The target is a cystatin domain-containing protein from Poeciliinae: MYILLFFLFYYFFYLNGWTEKRPESKDVQKAAQYAVEMFNKKAKNKVFFKLISITSAKSKVTNRINFKIIAILRSTICPKMKTIDLRNCILGKEQLKCQFVVTLDPGNSKYYLKSKKCHKVAKKG

The starting antibody Fv, numbered sequentially along each chain, is: VH: QVQLVQSGAEVKKPGASVKVSCKAFGYIFDDLAVHWVRQAPGQGLEWVGWILPLGGYTNYAQKFQGRVTMTRDTSISTAYMELSRLRSDDTAVYYCARHRSFSPGLAIWGQGTMVTVSS VL: DIQMTQSPSSVSASVGDRVTIACRASESIGNDLNWYQQRPGKAPQLLIYAGKKAQSGVPSRFSGSGSGTDFTLTINSLQPEDFATYYCQQSKSSPSTFGGGTKLEIK

Co-folded model of the target and the binder:
């Protein structure tokens, strides 16, 4: 009955050119790290946030590489106004679920954060 | 310091395939695309495509779609361009090239690989 | 595809002359225009990127200008080593495209 609807949905997905990516792949990890770096630079928060996990990722190739990443971020107790090694930052209590769109220009290796959409979420164990 | 070193000249018959290598030295072979550009004898420069070592993404000029395959081996910092179903008008010098970080323009070029297609 | 029209196709000039080479894009490419020099038997070398920015080590007699669709490369006080073919390239969109080249011959 709905096999035709499934094929139409699948067909439209391919026309958009988005491909599922493993969260652990090096290209997704680098894009996510860049997105979190930009989040920390622009955000009003007084503390750094760390990338905890990537729940899903997609990529799309045009004349650039586009990443759509869903990630879990968590606050730290480390203030942004100090010189701090983030590896040693104790995690705080706030957790965010973020959707990032990141673009990599293969012509100059520049990354761009095209969008971020974050909301508070309950911590999971 | 930064350089690209290509494989040696090739002589092929029509209908065969050729695979040219481009080994990178002096930089991290990941998020800087390797471009391929060819030049037929006495002719101008023609862009073939690029490969991004990070993730293996490719982008080809329409003219080569279906005949060109670009790959890489990150463990040896090497990009490859394979062109299949060779014709006499594929006779050219094939260059690999890249830009510097955060700068457009192809600043680093390999020495070129002459591919001759003749019966 | 963005077509790159380069003119003239060749030019003869004397040492000390000022030479201007034009490059026109079929649609706006902003400042995403690069210039290359190719000596006989050698790989191309980047001269100018982003329309007007000189690559490291390029003599000051080379300058680029223009934006959008119309670009020029200017060589002030031509030297014997400037005998070469010059190419423009747009790097705005895929496929990246080159102009047809300008062969500079020294009288």
């Amino acid at each position: 009955m709905y096999i035709l609807l499934f094929f139409l949905f699948y067909y439209f997905f391919y026309l958009n050119g988005w491909t599922e990516k493993r969260p652990e792949s090096k290209d997704v990890q680098k894009a996510a790290q860049y997105a979190v770096e930009m989040f920390n630079k622009k955000a009003k928060n007084k503390v750094f946030f760390k990338l905890i996990s990537i729940t899903s990722a997609k990529s799309k190739v045009t004349n650039r590489i586009n990443f759509k990443i869903i990630a879990i971020l968590r606050s730290t107790i480390c203030p942004k106004m100090k010189t701090i090694d983030l590896r040693n930052c104790i995690l705080g209590k706030e957790q965010l679920k973020c959707q990032f769109v990141v673009t990599l220009d293969p012509g100059n290796s520049k990354y761009y954060l095209k969008s971020k959409k974050c909301h508070k979420v309950a911590k999971k164990g | 310091q930064v350089q690209l070193v290509q494989s040696g000249a090739e002589v092929k018959k029509p209908g065969a395939s050729v695979k040219v290598s481009c080994k990178a030295f002096g930089y991290i072979f990941d998020d800087l695309a390797v471009h391929w550009v060819r030049q037929a004898p006495g002719q101008g420069l023609e862009w073939v495509g690029w490969i991004l070592p990070l993730g293996g993404y490719t982008n080809y000029a329409q003219k080569f779609q279906g005949r060109v395959t670009m790959t890489r081996d990150t463990s040896i910092s090497t990009a490859y361009m394979e062109l299949s179903r060779l014709r006499s008008d594929d006779t050219a010098v094939y260059y690999c090239a890249r830009h510097r970080s955060f700068s457009p323009g192809l600043a680093i070029w390999g020495q070129g690989t002459m591919v001759t297609v003749s019966s | 595809d963005i077509q790159m029209t380069q003119s003239p196709s060749s030019v003869s000039a004397s040492v000390g002359d000022r030479v201007t080479i034009a490059c026109r894009a079929s649609e706006s490419i902003g400042n995403d225009l690069n210039w290359y020099q190719q000596r006989p038997g050698k790989a191309p070398q980047l001269l100018i990127y982003a329309g007007k920015k000189a690559q490291s080590g390029v003599p000051s007699r080379f300058s680029g200008s223009g934006s959008g669709t119309d670009f020029t490369l200017t060589i002030n006080s031509l030297q014997p080593e400037d005998f070469a073919t010059y190419y423009c390239q747009q790097s705005k969109s895929s496929p990246s495209t080159f102009g047809g080249g300008t062969k500079l011959e020294i009288k």

Every structure and every effect on binding described here is predicted by computation, not measured.

The first trial makes heavy-chain H99→R in CDR-H3, where the histidine hydrogen-bonds to the backbone of target P106 and G107 and rests against N108. Predicted affinity is lower, so the starting design remains the template. The arginine still meets target N108 and bonds to its backbone, but both original hydrogen bonds are gone, probably because it is too long to present a donor where the imidazole does.

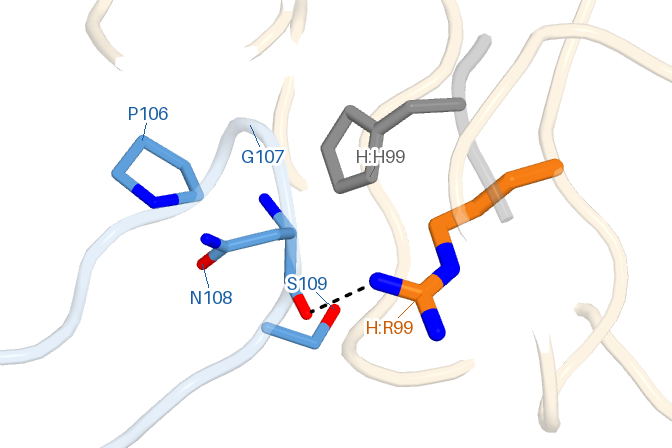
Heavy-chain H99→R beside target P106, G107, N108 and S109, with the old side chain gray, the new one orange and the target's residues blue. The close-ups each come from a single predicted structure, whose polar contacts are dashed; the text goes by what most predictions agree on, which may be fewer bonds.

Next comes heavy-chain W50→S/R100→S. W50, in CDR-H2, lies against target I65 and P106, while R100 in CDR-H3 has no consistent partner on the target. The result is a large predicted loss, and the antibody can no longer be placed reliably. Stripping a broad indole from a hydrophobic patch is a plausible cause, although the arginine's removal may also contribute.

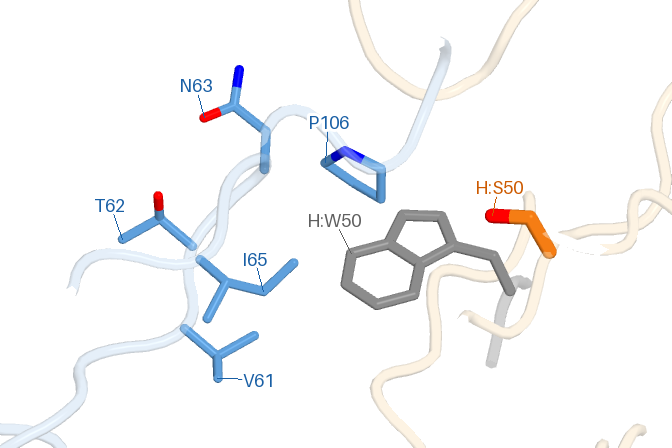
Heavy-chain W50→S with target V61, I65 and P106.

Trial 3 pairs the chains, with heavy-chain L54→Y/light-chain S94→T. The leucine, in CDR-H2, sits against the target helix at K26, D27 and K30, and the CDR-L3 serine grazes target N63. The calculation disfavors the pair. The tyrosine only brushes target D27, the threonine finds no lasting contact, and heavy-chain H99 loses its bond to the target P106 backbone. The ring may be too bulky for the leucine's place, though the two mutations are not separated.

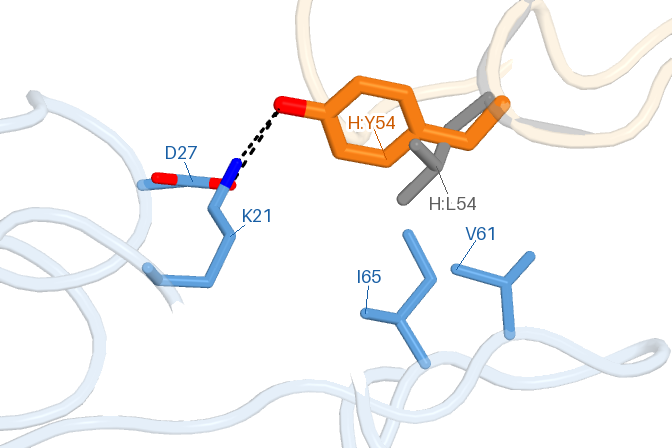
Heavy-chain L54→Y with target K21, D27, V61 and I65, the old binder laid onto the new pose.

Heavy-chain A107→G alters a CDR-H3 residue that makes no regular contact with the target. Predicted affinity is higher, and this variant becomes the template. The glycine does not engage the target either, but heavy-chain Y57 now reaches target F67. Removing the methyl group may let the loop settle differently, though the contacts do not show how the effect travels.

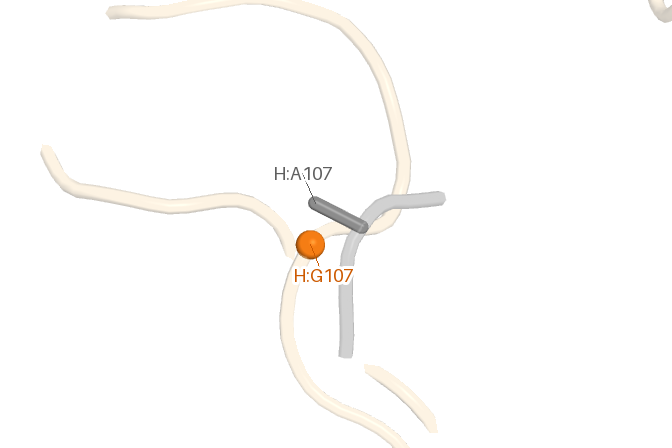
Heavy-chain A107→G, with no target residue near enough to draw.

Trial 5 turns to CDR-H1 with heavy-chain L32→N/H35→W. L32 only skims target S109, and H35 is similarly marginal against target P106. There is a predicted gain, and both mutations are carried forward. N32 hydrogen-bonds to target S109, while W35 covers target P106 and G107 and bonds to the P106 backbone. An amide suits a serine hydroxyl, and an indole offers both a flat face for proline and an NH for a carbonyl. Together these apparently outweigh the loss of a salt bridge from heavy-chain D30 to target K26 and a hydrogen bond from heavy-chain Y57 to target S59.

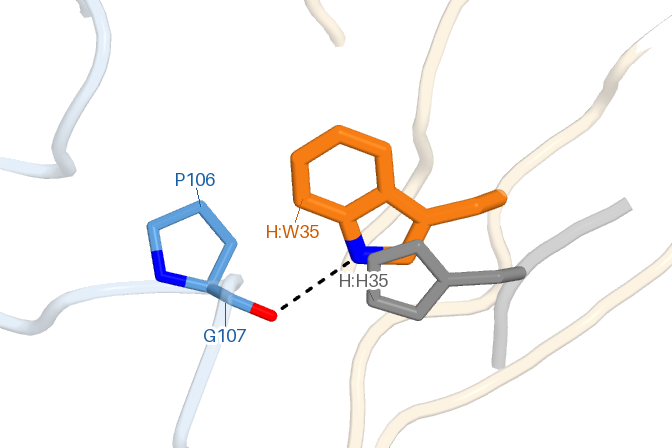
Heavy-chain H35→W next to target P106 and G107.

Heavy-chain N32→L then restores the leucine while keeping W35, replacing the amide that bonds to target S109. Predicted affinity drops, so N32 stays. The leucine again makes only a glancing contact with the serine. Heavy-chain W35 also loses its bond to target P106, and heavy-chain F102 its contact with target K110. The asparagine therefore contributes in its own right in this background, perhaps by holding the target loop in register for its neighbors.

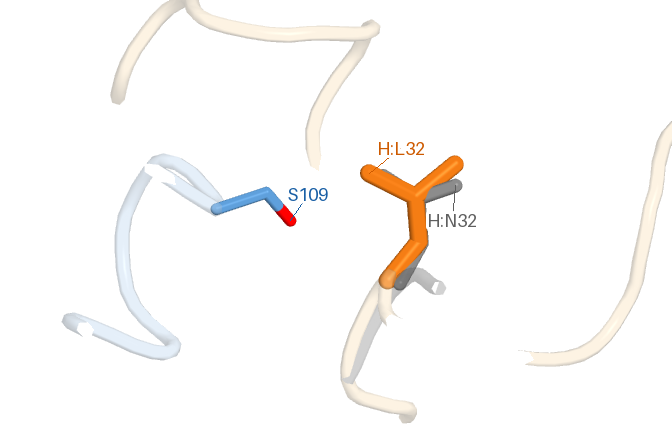
Heavy-chain N32→L next to target S109.

In trial 7, heavy-chain W50→L/F102→Y changes two aromatics. In the current template W50 spans target V61, I65 and P106, and F102 in CDR-H3 leans on target S109 and K110. The calculation strongly disfavors this variant and gives no dependable arrangement of the complex. Leucine is hydrophobic but may be too small to stand in for the indole, and the added hydroxyl at 102 could carry its own cost.

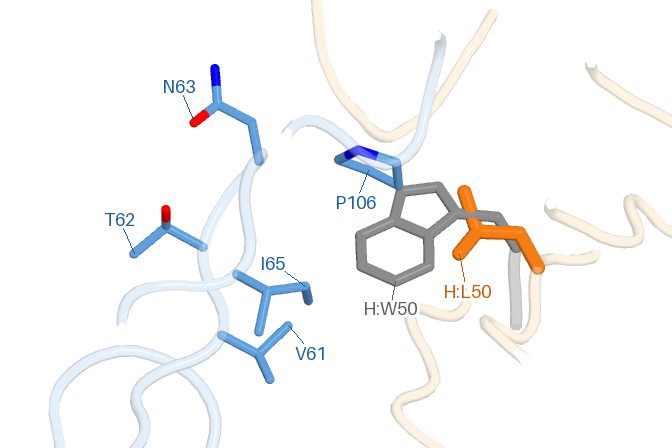
Heavy-chain W50→L with target V61, I65 and P106.

Heavy-chain D31→Y/L54→N involves two residues facing the target helix. D31, in CDR-H1, forms a salt bridge with target K30 and a backbone hydrogen bond to target S109, while L54 rests on target K26 and D27. Predicted affinity is much lower. Y31 keeps the backbone bond and lies alongside K30, and N54 retains the leucine's partners while adding a bond to the D27 backbone. The vanished charge pair is the most visible explanation, but desolvating an amide in the leucine's place may also be costly.

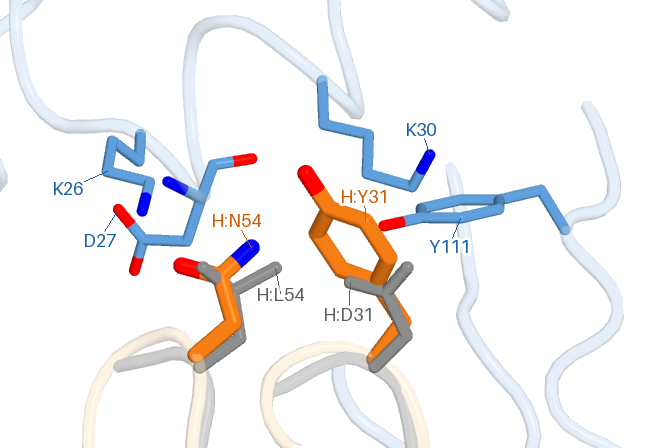
Heavy-chain D31→Y/L54→N with target K26, D27, K30 and Y111.

Trial 9 is heavy-chain W50→Y/P104→Q. W50 covers target V61, I65 and P106, and P104 in CDR-H3 lightly touches target G107 and N108. A large predicted loss follows, with no trustworthy model of the bound state. A smaller aromatic may not fill the tryptophan's space, or the loop may need the stiffness of proline; this pair cannot distinguish the two.

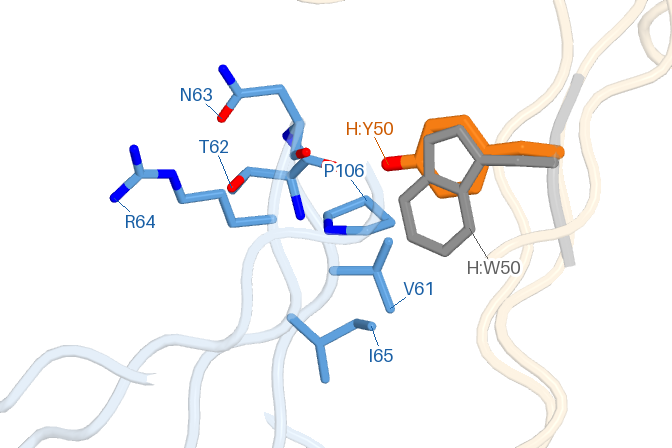
Heavy-chain W50→Y with target V61, I65 and P106, the variant laid onto the template's pose.

With heavy-chain G55→H/F102→W, both positions grow. G55 in CDR-H2 just reaches target D27, and F102 lies against target S109 and K110. The combination is heavily disfavored by the calculation. Its placement is too uncertain to read contacts from, so crowding at either site is only a reasonable guess.

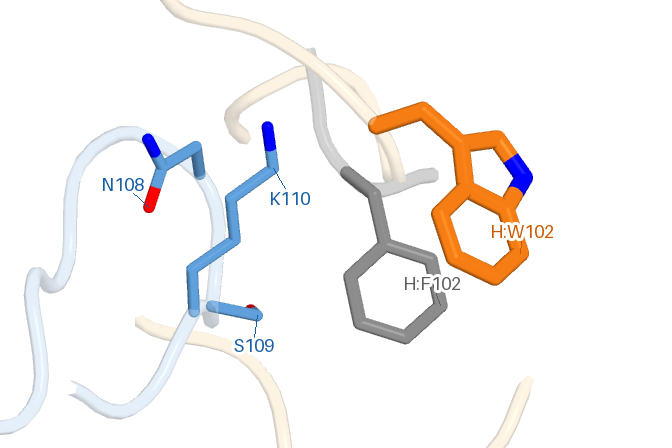
Heavy-chain F102→W with target N108, S109 and K110, the variant laid onto the template's pose.

Heavy-chain G107→D revisits the CDR-H3 glycine, which still has no stable contact with the target. Predicted affinity falls sharply, and the model no longer settles on a binding mode. With glycine favored over alanine and aspartate far behind glycine, the position may have little room for a side chain or need glycine's backbone freedom.

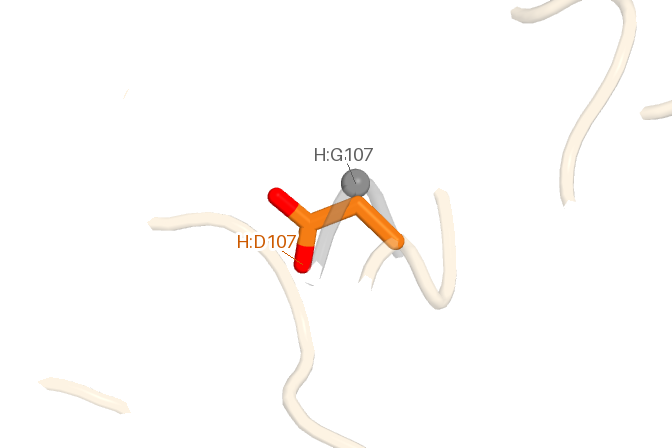
Heavy-chain G107→D, with no target residue near enough to draw.

Trial 12 makes heavy-chain H99→N/S101→G in CDR-H3. H99 by now contacts target G107, N108 and S109 and hydrogen-bonds to that serine, while S101 has no steady partner. The calculation favors the pair, and it enters the template. N99 keeps the N108 contact and the S109 bond, and G101 brushes both residues. Heavy-chain P104 settles against target N108 and heavy-chain D30 regains its salt bridge with target K26, although heavy-chain D31 gives up its backbone bond to target S109. The two smaller residues may together let CDR-H3 fit more closely around the target loop.

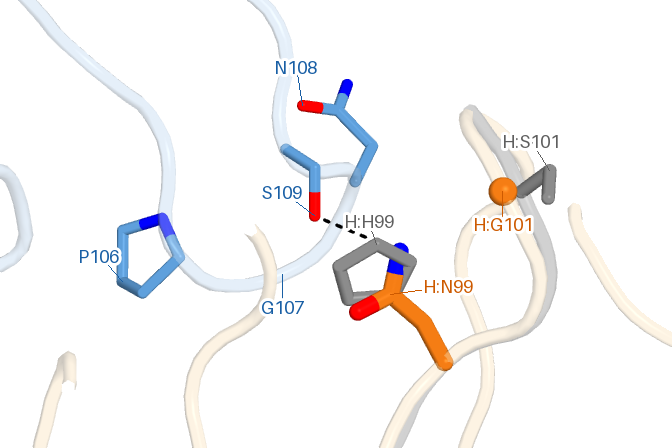
Heavy-chain H99→N/S101→G with target P106, G107, N108 and S109.

Heavy-chain G55→D/G105→Y replaces a CDR-H2 glycine that grazes target D27 and a CDR-H3 glycine that grazes target G107. The predicted loss is large, and the complex cannot be modelled with confidence. An aspartate at 55 could repel target D27, and a tyrosine at 105 could crowd the target loop. Since the variant with histidine at 55 also fares badly, that site may simply need glycine.

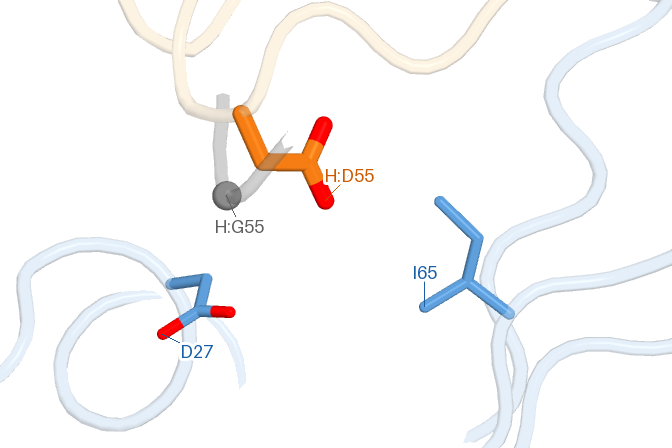
Heavy-chain G55→D with target D27 and I65.

Trial 14 combines two CDR-H2 mutations, heavy-chain W50→M/L54→I. W50 lies across target V61, I65 and P106, and L54 against target K26 and D27. Predicted affinity is far lower than the template's. M50 holds only P106, and heavy-chain W35 loses its bond to that residue's backbone, whereas I54 keeps both helix contacts and adds target K30. This points toward the missing indole, in line with the other W50 variants, although none changes W50 alone.

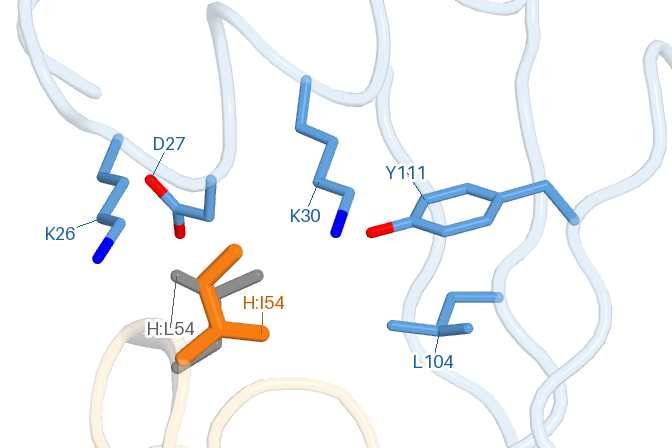
Heavy-chain L54→I with target K26, D27, K30, L104 and Y111.

The best design overall is the template from trial 12, carrying heavy-chain L32→N/H35→W/H99→N/S101→G/A107→G. Its predicted affinity is much higher than the starting design's, and its interface is modelled with confidence. Its sequence is: VH: QVQLVQSGAEVKKPGASVKVSCKAFGYIFDDNAVWWVRQAPGQGLEWVGWILPLGGYTNYAQKFQGRVTMTRDTSISTAYMELSRLRSDDTAVYYCARNRGFSPGLGIWGQGTMVTVSS VL: DIQMTQSPSSVSASVGDRVTIACRASESIGNDLNWYQQRPGKAPQLLIYAGKKAQSGVPSRFSGSGSGTDFTLTINSLQPEDFATYYCQQSKSSPSTFGGGTKLEIK

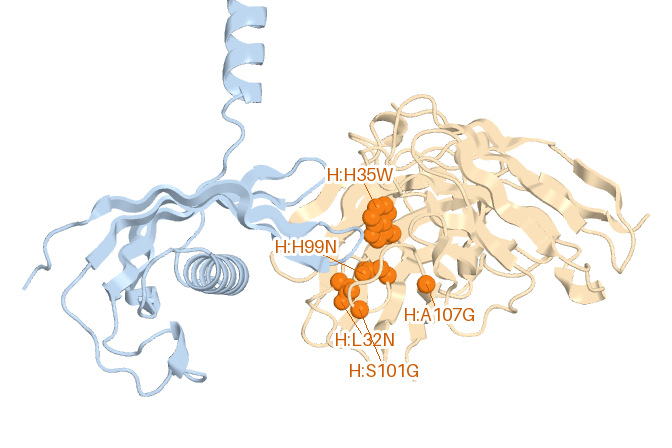
The whole final complex, with the target pale blue, the binder pale orange and the side chains that differ from the start as orange spheres.

The predictions favor a binder that grips the target loop around P106 mainly with its heavy chain. Large aromatics suit the nonpolar side: heavy-chain W35 and W50 meet target P106 along with A33, while W50, L52 and Y57 share the target strand surface formed by V61, I65 and F67. Compact polar side chains suit target S109, which bonds to heavy-chain N32 and N99, with heavy-chain F102 and P104 lying against target K110 and N108 respectively.

At the target helix, the favored design sets acidic heavy-chain D30 and D31 opposite target K26 and K30, with a medium-sized aliphatic residue, heavy-chain L54, beside them. Heavy-chain Y57 and N59 add hydrogen bonds to target D27 and the T62 backbone, and light-chain K92 and S94 engage target N63.

Within CDR-H3, the calculation favors glycine at heavy-chain 107 and, together with N99, at 101. Single mutations argue against heavy-chain leucine at 32, arginine at 99 and aspartate at 107. Paired mutations, where blame is less certain, argue against replacing heavy-chain W50 or L54, removing the charge of D31, enlarging F102, or adding side chains at G55 and G105.